Q: What is the starting design, and how does it sit on its target, a NUDIX hydrolase from Bacillales?

Target: MINYNLSKLSLNETEEQLDRGGVYLSFKMSISIKGVIIIDDNVLLLKNERDEWELPGGRLEKNEQPEICVQRETEEELGIKCEVINMIDSWVYEVFAGKFVFIVTYFLYCNDLSKIKISEEHVAYKWFHLDEIENIFMPKGYKQSINKAQQLMKESI

Starting binder: HDFIEEMEAELAELRARYGDFVNDEQFQRQFVMLEAVLAALRQFVDENSGNPEDREEAREGEEDYRDQFDMILMVVQRYAEHQEALRRRRSS

Predicted complex (target, then binder):
């Protein structure tokens, strides 16, 4: 019998041991499918209502394929059609104490980037040069996914 | 309705079908996530086995774990199918 330590699945080293009547023992998390779009050494990020930069994407629905999810969400958020090239990475992220999200990132190819139109859910978008990424306040896993996507681009030859 | 037995069978089938993925780090992380959800369900069922007053909430919780397992399973299967397709293109 393999004994799983659920805390080892989180990239966050901080753990909350307090139990407030057993509710904390419930292991519930959403699944977030995110897309990495890179053109000319620039990655596309969206600014949310909390003034934070993030990768495009959203919540996986029941019975939805993850590739369909990221295509749907990028079309909703950016008004463009994208194709999935590869899955980059997947990990468990602790957003705050006791709140976990399973994050999956995909490398995307998108058509007609001249027609980007962001949805009301986001306040801005920006192309960031890859050299800027380490200075942006966002989860480490997103930065790692962007770096891995860059590596995949270099290896495709 | 015994979700634990169903999920155990599905994990065994997945391991058997994708035995060649033992050294694929992304597959292994995703498979470990499935095993973690199953372990969490086992713990949830064990903690709620002696309290009939909470049966409706217990069933809803078990269904949530089942749904979560199914969604992660879809991610794993799509990944593995894509990797197999890439291997076939390289070998031809």
């Amino acid at each position: 019998m393999i004994n799983y330590n659920l805390s080892k699945l989180s990239l966050n080293e901080t753990e909350e041991q307090l139990d407030r009547g057993g509710v904390y023992l419930s292991f519930k998390m959403s699944i977030s499918i995110k897309g990495v779009i890179i053109i000319d050494d620039n990655v596309l990020l969206l600014k949310n209502e909390r003034d934070e930069w993030e990768l495009p994407g959203g919540r996986l629905e029941k019975n939805e394929q993850p590739e369909i999810c990221v295509q749907r969400e990028t079309e909703e958020e950016l008004g463009i059609k994208c194709e999935v090239i590869n899955m980059i990475d997947s990990w468990v992220y602790e957003v705050f104490a006791g709140k976990f999200v399973f994050i999956v990132t995909y490398f995307l190819y998108c058509n007609d980037l001249s027609k980007i139109k962001i949805s009301e859910e986001h306040v801005a978008y920006k192309w960031f040069h890859l050299d800027e990424i380490e200075n942006i306040f966002m989860p480490k896993g997103y930065k790692q996914s962007i770096n891995k996507a860059q590596q995949l681009m270099k290896e495709s030859i | 309705h015994d979700f634990i037995e169903e999920m155990e069978a599905e994990l065994a089938e997945l391991r058997a079908r994708y035995g060649d993925f033992v050294n694929d780090e992304q597959f292994q992380r995703q498979f470990v996530m499935l095993e973690a959800v199953l372990a969490a369900l086992r713990q949830f069922v064990d903690e709620n086995s002696g309290n009939p007053e909470d049966r409706e909430e217990a069933r809803e919780g078990e269904e949530d774990y089942r749904d979560q397992f199914d969604m992660i399973l879809m991610v794993v299967q799509r990944y593995a199918e894509h990797q197999e397709a890439l291997r076939r293109r390289r070998s031809s």

A: This 92-residue minibinder lays its second and third helices across target strands and loops. Binder M33, M71, I72 and V75 meet a largely hydrophobic surface, while R29, D67 and R78 form salt bridges with target D89, K62 and E67, respectively. All structures here are computer models, and all binding outcomes are predictions drawn from them.

Q: What does the first round, A40E+G61T+H82Q, do?

A: The model finds it more likely to bind, so it becomes the current lead. E40 reaches target F27, which alanine did not, and T61 grazes target Y24 and L25. Q82 rests against target N86 and M87, moving its hydrogen bond from the backbone of I85 to that of M87. Longer reach may help, but the pose shifts and no replacement can take sole credit.

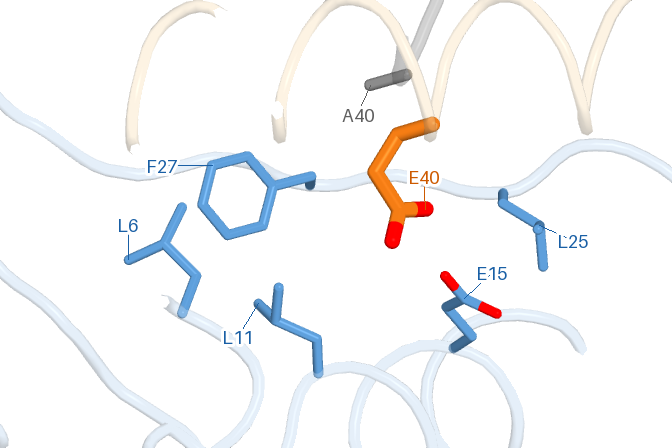
A40E near target L25 and F27, with the old side chain gray, the new one orange and target residues blue. The close-ups each come from a single predicted structure, whose polar contacts are dashed; a bond that most other predictions lack is treated as absent in the text.

Q: How does R29E+V32I+F44N fare?

A: It is less likely to bind, by the model, and is dropped. E29 loses the salt bridge to target D89 and the hydrogen bond to the S90 backbone; an acid plausibly suits this acidic neighbor poorly. N44 also gives up target Y24, while position 32 makes no lasting contact either way.

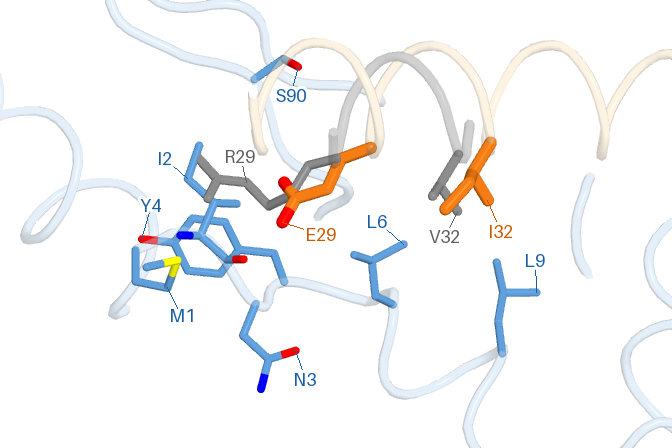
R29E and V32I with target Y4, L6, L9 and S90.

Q: And E25R+Y65H?

A: The predicted chance of binding is about the same, so the lead stays. Position 25 remains off the target, and H65 loses tyrosine's contact with target F27, apparently a dispensable one.

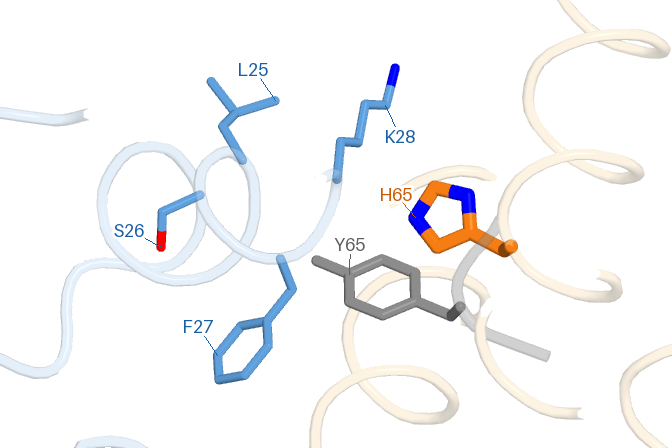
Y65H beside target L25 through K28.

Q: What about Q28K+Q30V?

A: The model rates it much less likely to bind. Binder K28 makes no steady contact. V30 touches target F102 but cannot keep glutamine's hydrogen bond to S90. The pose moves, and binder R78 no longer packs against target P66 and E67. Losing a polar anchor may contribute.

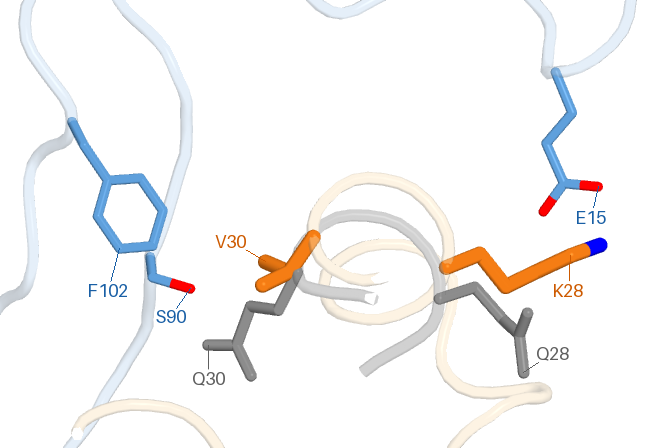
Q30V and Q28K with target E15, S90 and F102, the old binder overlaid on the new pose.

Q: What happens with R29K+D64Y?

A: Modelled binding is about as likely as before. K29 keeps the salt bridge to target D89 without the S90 backbone bond, suggesting charge matters more here. Y64 lies against target K28 and hydrogen-bonds to the M29 backbone, for no net gain.

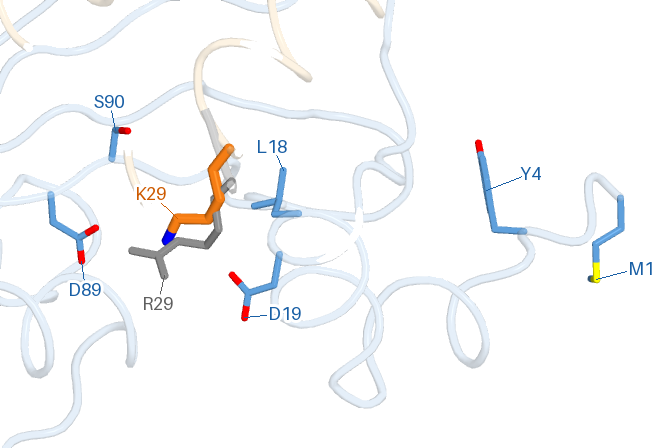
R29K with target D89 and S90.

Q: How about E25F+A36L+V75N?

A: Binding becomes far less likely, by the model, which cannot place the binder reliably. In the lead, V75 nestles among target P66, M87, F102 and V104, where polar asparagine would probably be costly to bury. Leucine might also crowd the spot where A36 meets target L6, and position 25 had no contact. Without a dependable pose, these explanations remain guesses.

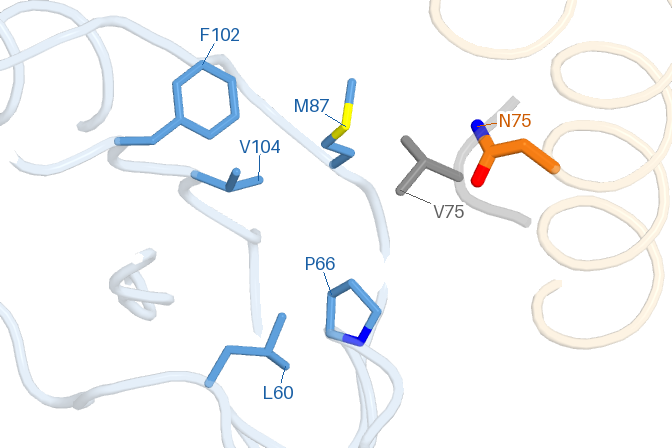
V75N with target L60, P66, M87, F102 and V104.

Q: What does E25Q+D54A+Y65K do?

A: It leaves the predicted likelihood of binding essentially level. Positions 25 and 54 stay clear of the target, and K65 only brushes target F27, again suggesting the tyrosine is optional.

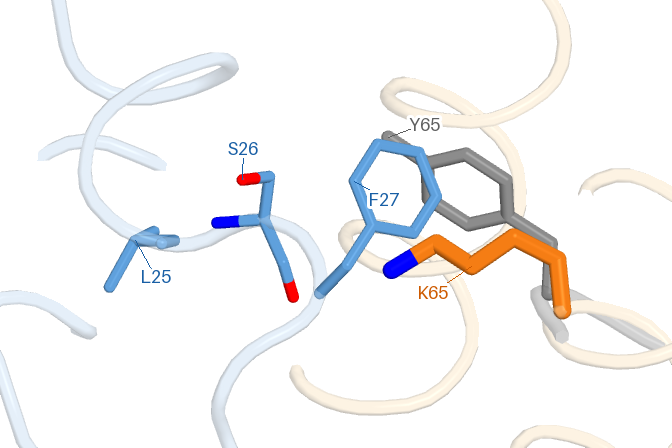
Y65K near target L25, S26 and F27.

Q: And Q30N+R78T+R89N?

A: This design is much less likely to bind, the model says. N30 preserves the hydrogen bond to target S90, and binder position 89 stays out of contact. Short, neutral T78 touches target M87 but loses P66 and the E67 salt bridge. That is the likeliest cause, though the pose also shifts.

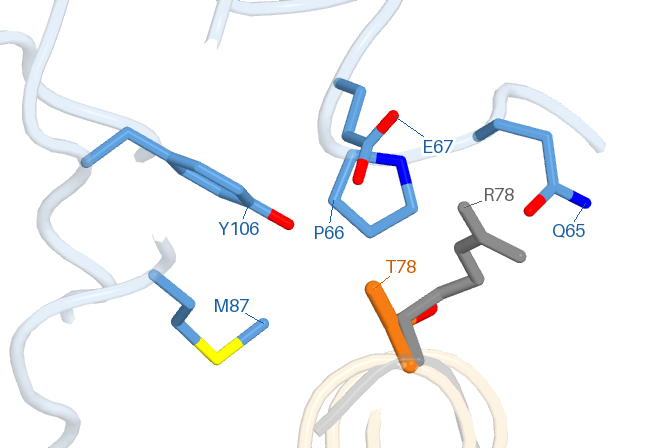
R78T with target Q65, P66, E67 and M87.

Q: Where does F44Y+Q82F+R89H land?

A: By the model, it is far less likely to bind. F82 still lies against target N86 and M87, but its ring cannot hydrogen-bond to the backbone. Y44 loses target Y24, and H89 contacts nothing. As the pose changes, binder V75 parts from target M87, so the bulky ring may disturb nearby packing.

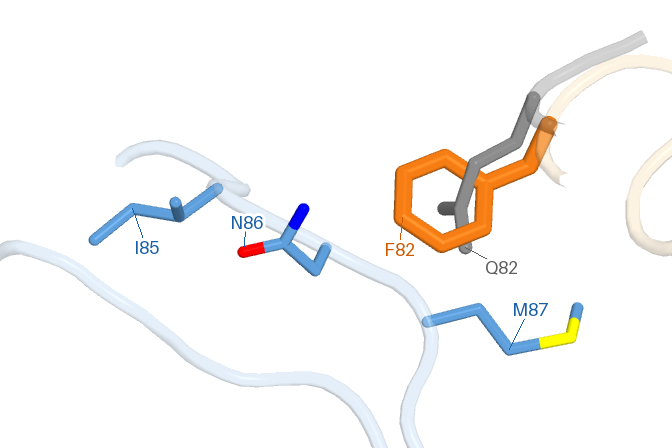
Q82F beside target I85, N86 and M87.

Q: What of A36Q+R78K+Q82H?

A: It comes out less likely to bind in the model. Q36 exchanges contact with target L6 for a faint touch on S26. K78 keeps the bridge to target E67 and adds a hydrogen bond to Q65, while H82 retains glutamine's contacts. These hardly explain the decline, though in the shifted pose binder M33 loses target F102 and V75 loses target M87.

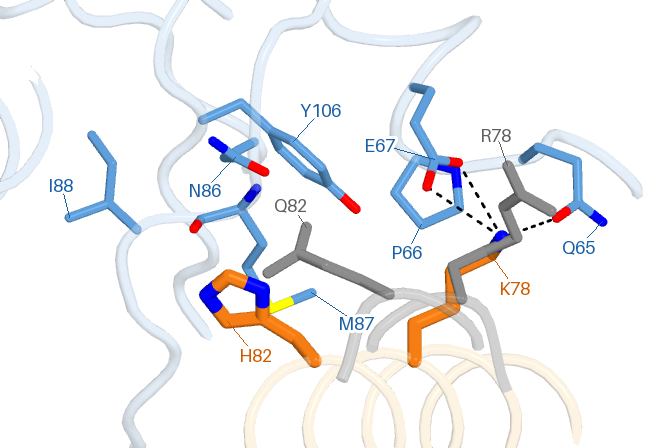
R78K and Q82H with target Q65, P66, E67, N86 and M87.

Q: How does Q26L+A36Q do?

A: It is predicted to be more likely to bind and becomes the current lead. L26 lies against target D89 and S90, where glutamine met only D89, and binder I72 regains target F102. Q36 leaves target L6 and finds no steady partner. Leucine's broader fit along the strand may be responsible, but neither replacement is tested alone.

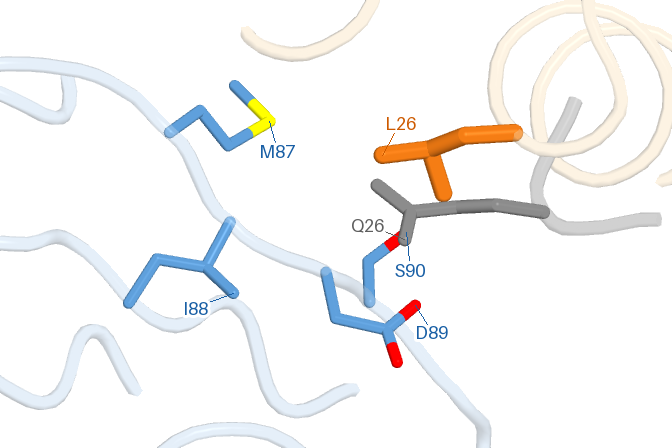
Q26L along target M87 through S90.

Q: What about E47V+E53D+Q82T?

A: The model sees binding as about equally likely, so the lead stands. Position 47 still skims target Y24, and loop position 53 touches nothing. T82 loses the bond to the target M87 backbone, but binder Q83 gains one to target N86, perhaps compensating.

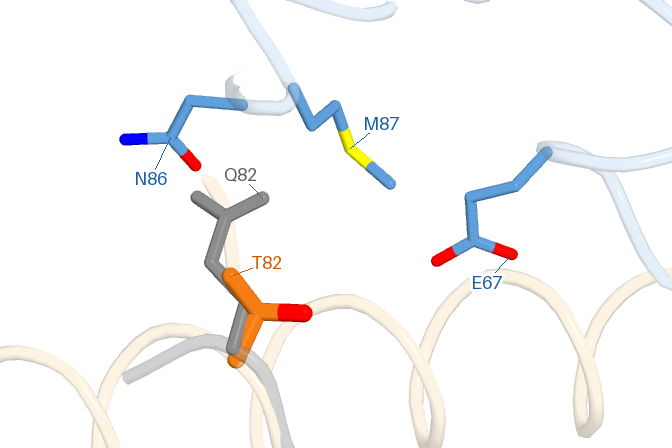
Q82T with target E67, N86 and M87.

Q: And L26E+E40Y+D64T?

A: The modelled chance of binding falls. E26 gains hydrogen bonds to target S90 but puts negative charge beside D89. Y40 keeps the hydrogen bond to target S26 while losing glutamate's packing on Y24 and S26, and T64 drops a salt bridge to target K28. Repulsion and lost contacts could both contribute.

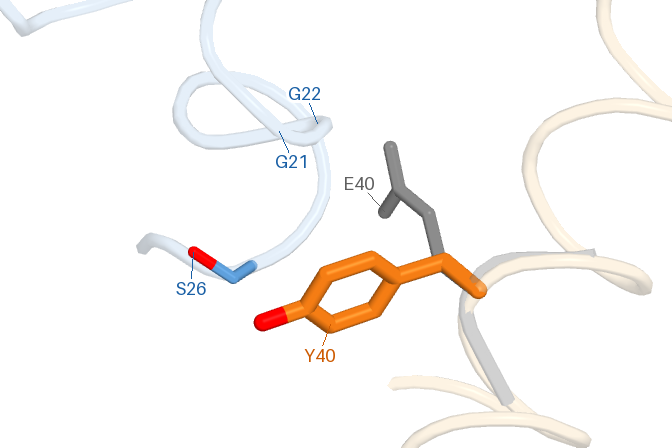
E40Y near target G21, G22 and S26, the old binder overlaid on the new pose.

Q: What follows from E53N+D54I+D64N?

A: Binding is roughly as likely as for the lead, by the model. Both loop positions stay off the target. N64 gives up the bridge to target K28 and just grazes F27, so that bridge appears expendable.

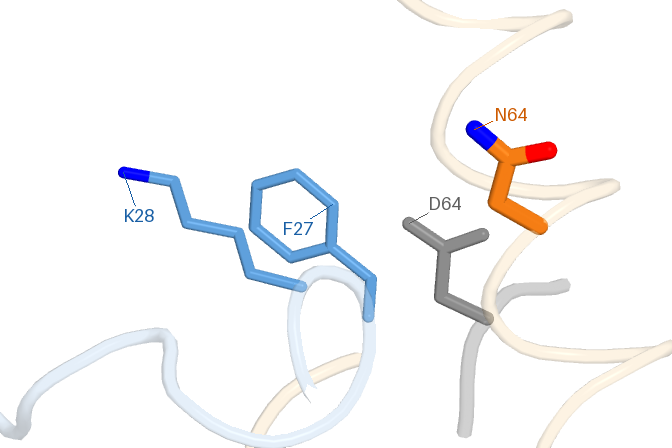
D64N with target F27 and K28.

Q: How does R29K+E57W+T61I compare?

A: The predicted likelihood of binding barely moves. K29 holds both of arginine's links to target D89 and S90, though it sits near the positive target K148. W57 and I61 add contacts with target T14 and F27, respectively, without evident benefit.

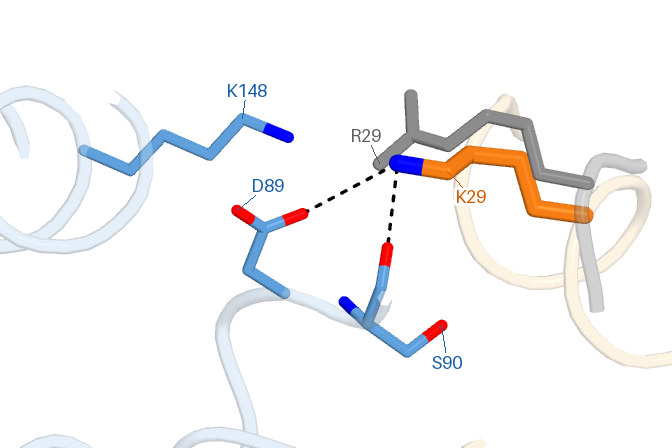
R29K with target D89, S90 and K148.

Q: And F44W+E53Q+Q68K?

A: It is about as likely to bind, according to the model. K68 keeps the hydrogen bond to the target M29 backbone and adds packing on F27 and I31. W44 loses target V23, Q53 touches nothing, and binder M33 leaves target F102. Gains and losses may cancel.

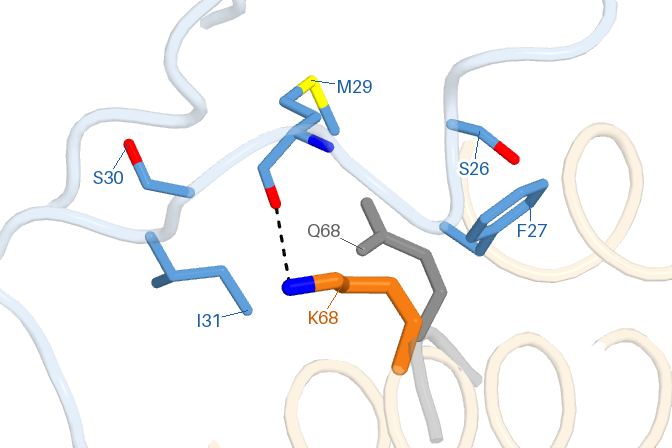
Q68K with target F27, M29 and I31.

Q: Which design is best overall?

A: The one carrying A40E+G61T+H82Q and Q26L+A36Q. The model is confident in its interface and rates it far more likely to bind than the start.

Final binder: HDFIEEMEAELAELRARYGDFVNDELFQRQFVMLEQVLAELRQFVDENSGNPEDREEARETEEDYRDQFDMILMVVQRYAEQQEALRRRRSS

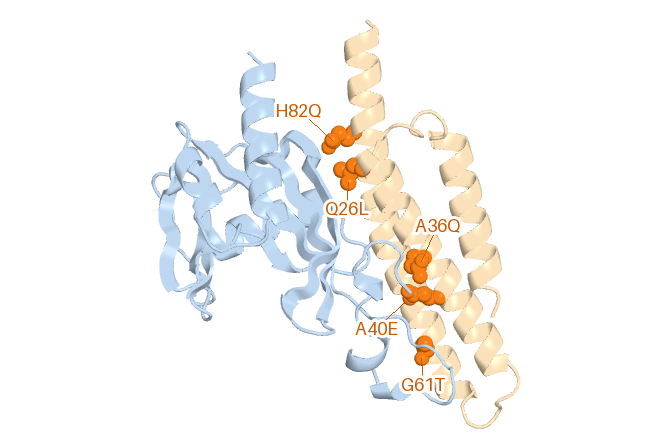
The whole final complex, target pale blue and binder pale orange, with side chains that differ from the start as orange spheres.

Q: What does this target want from a binder?

A: The predictions favor a hydrophobic center, with binder M33, M71, I72, V75 and Y79 covering target M29, I31, L60, P66, M87, V92, F102 and V104. Around it, they favor arginine or lysine at 29 facing target D89, arginine at 78 facing E67, and aspartate at 67, never varied, facing K62. Hydrogen-bonding side chains at 30, 40, 68 and 82 meet target S90, S26 and the M29 and M87 backbones, and leucine suits 26. Positions 25, 53, 54, 64 and 65 look tolerant.

The poorer predictions warn against acids at 26 or 29, valine at 30, a polar residue at 75, a short neutral one at 78 and phenylalanine at 82. Each came with other replacements, so these cautions are inferences.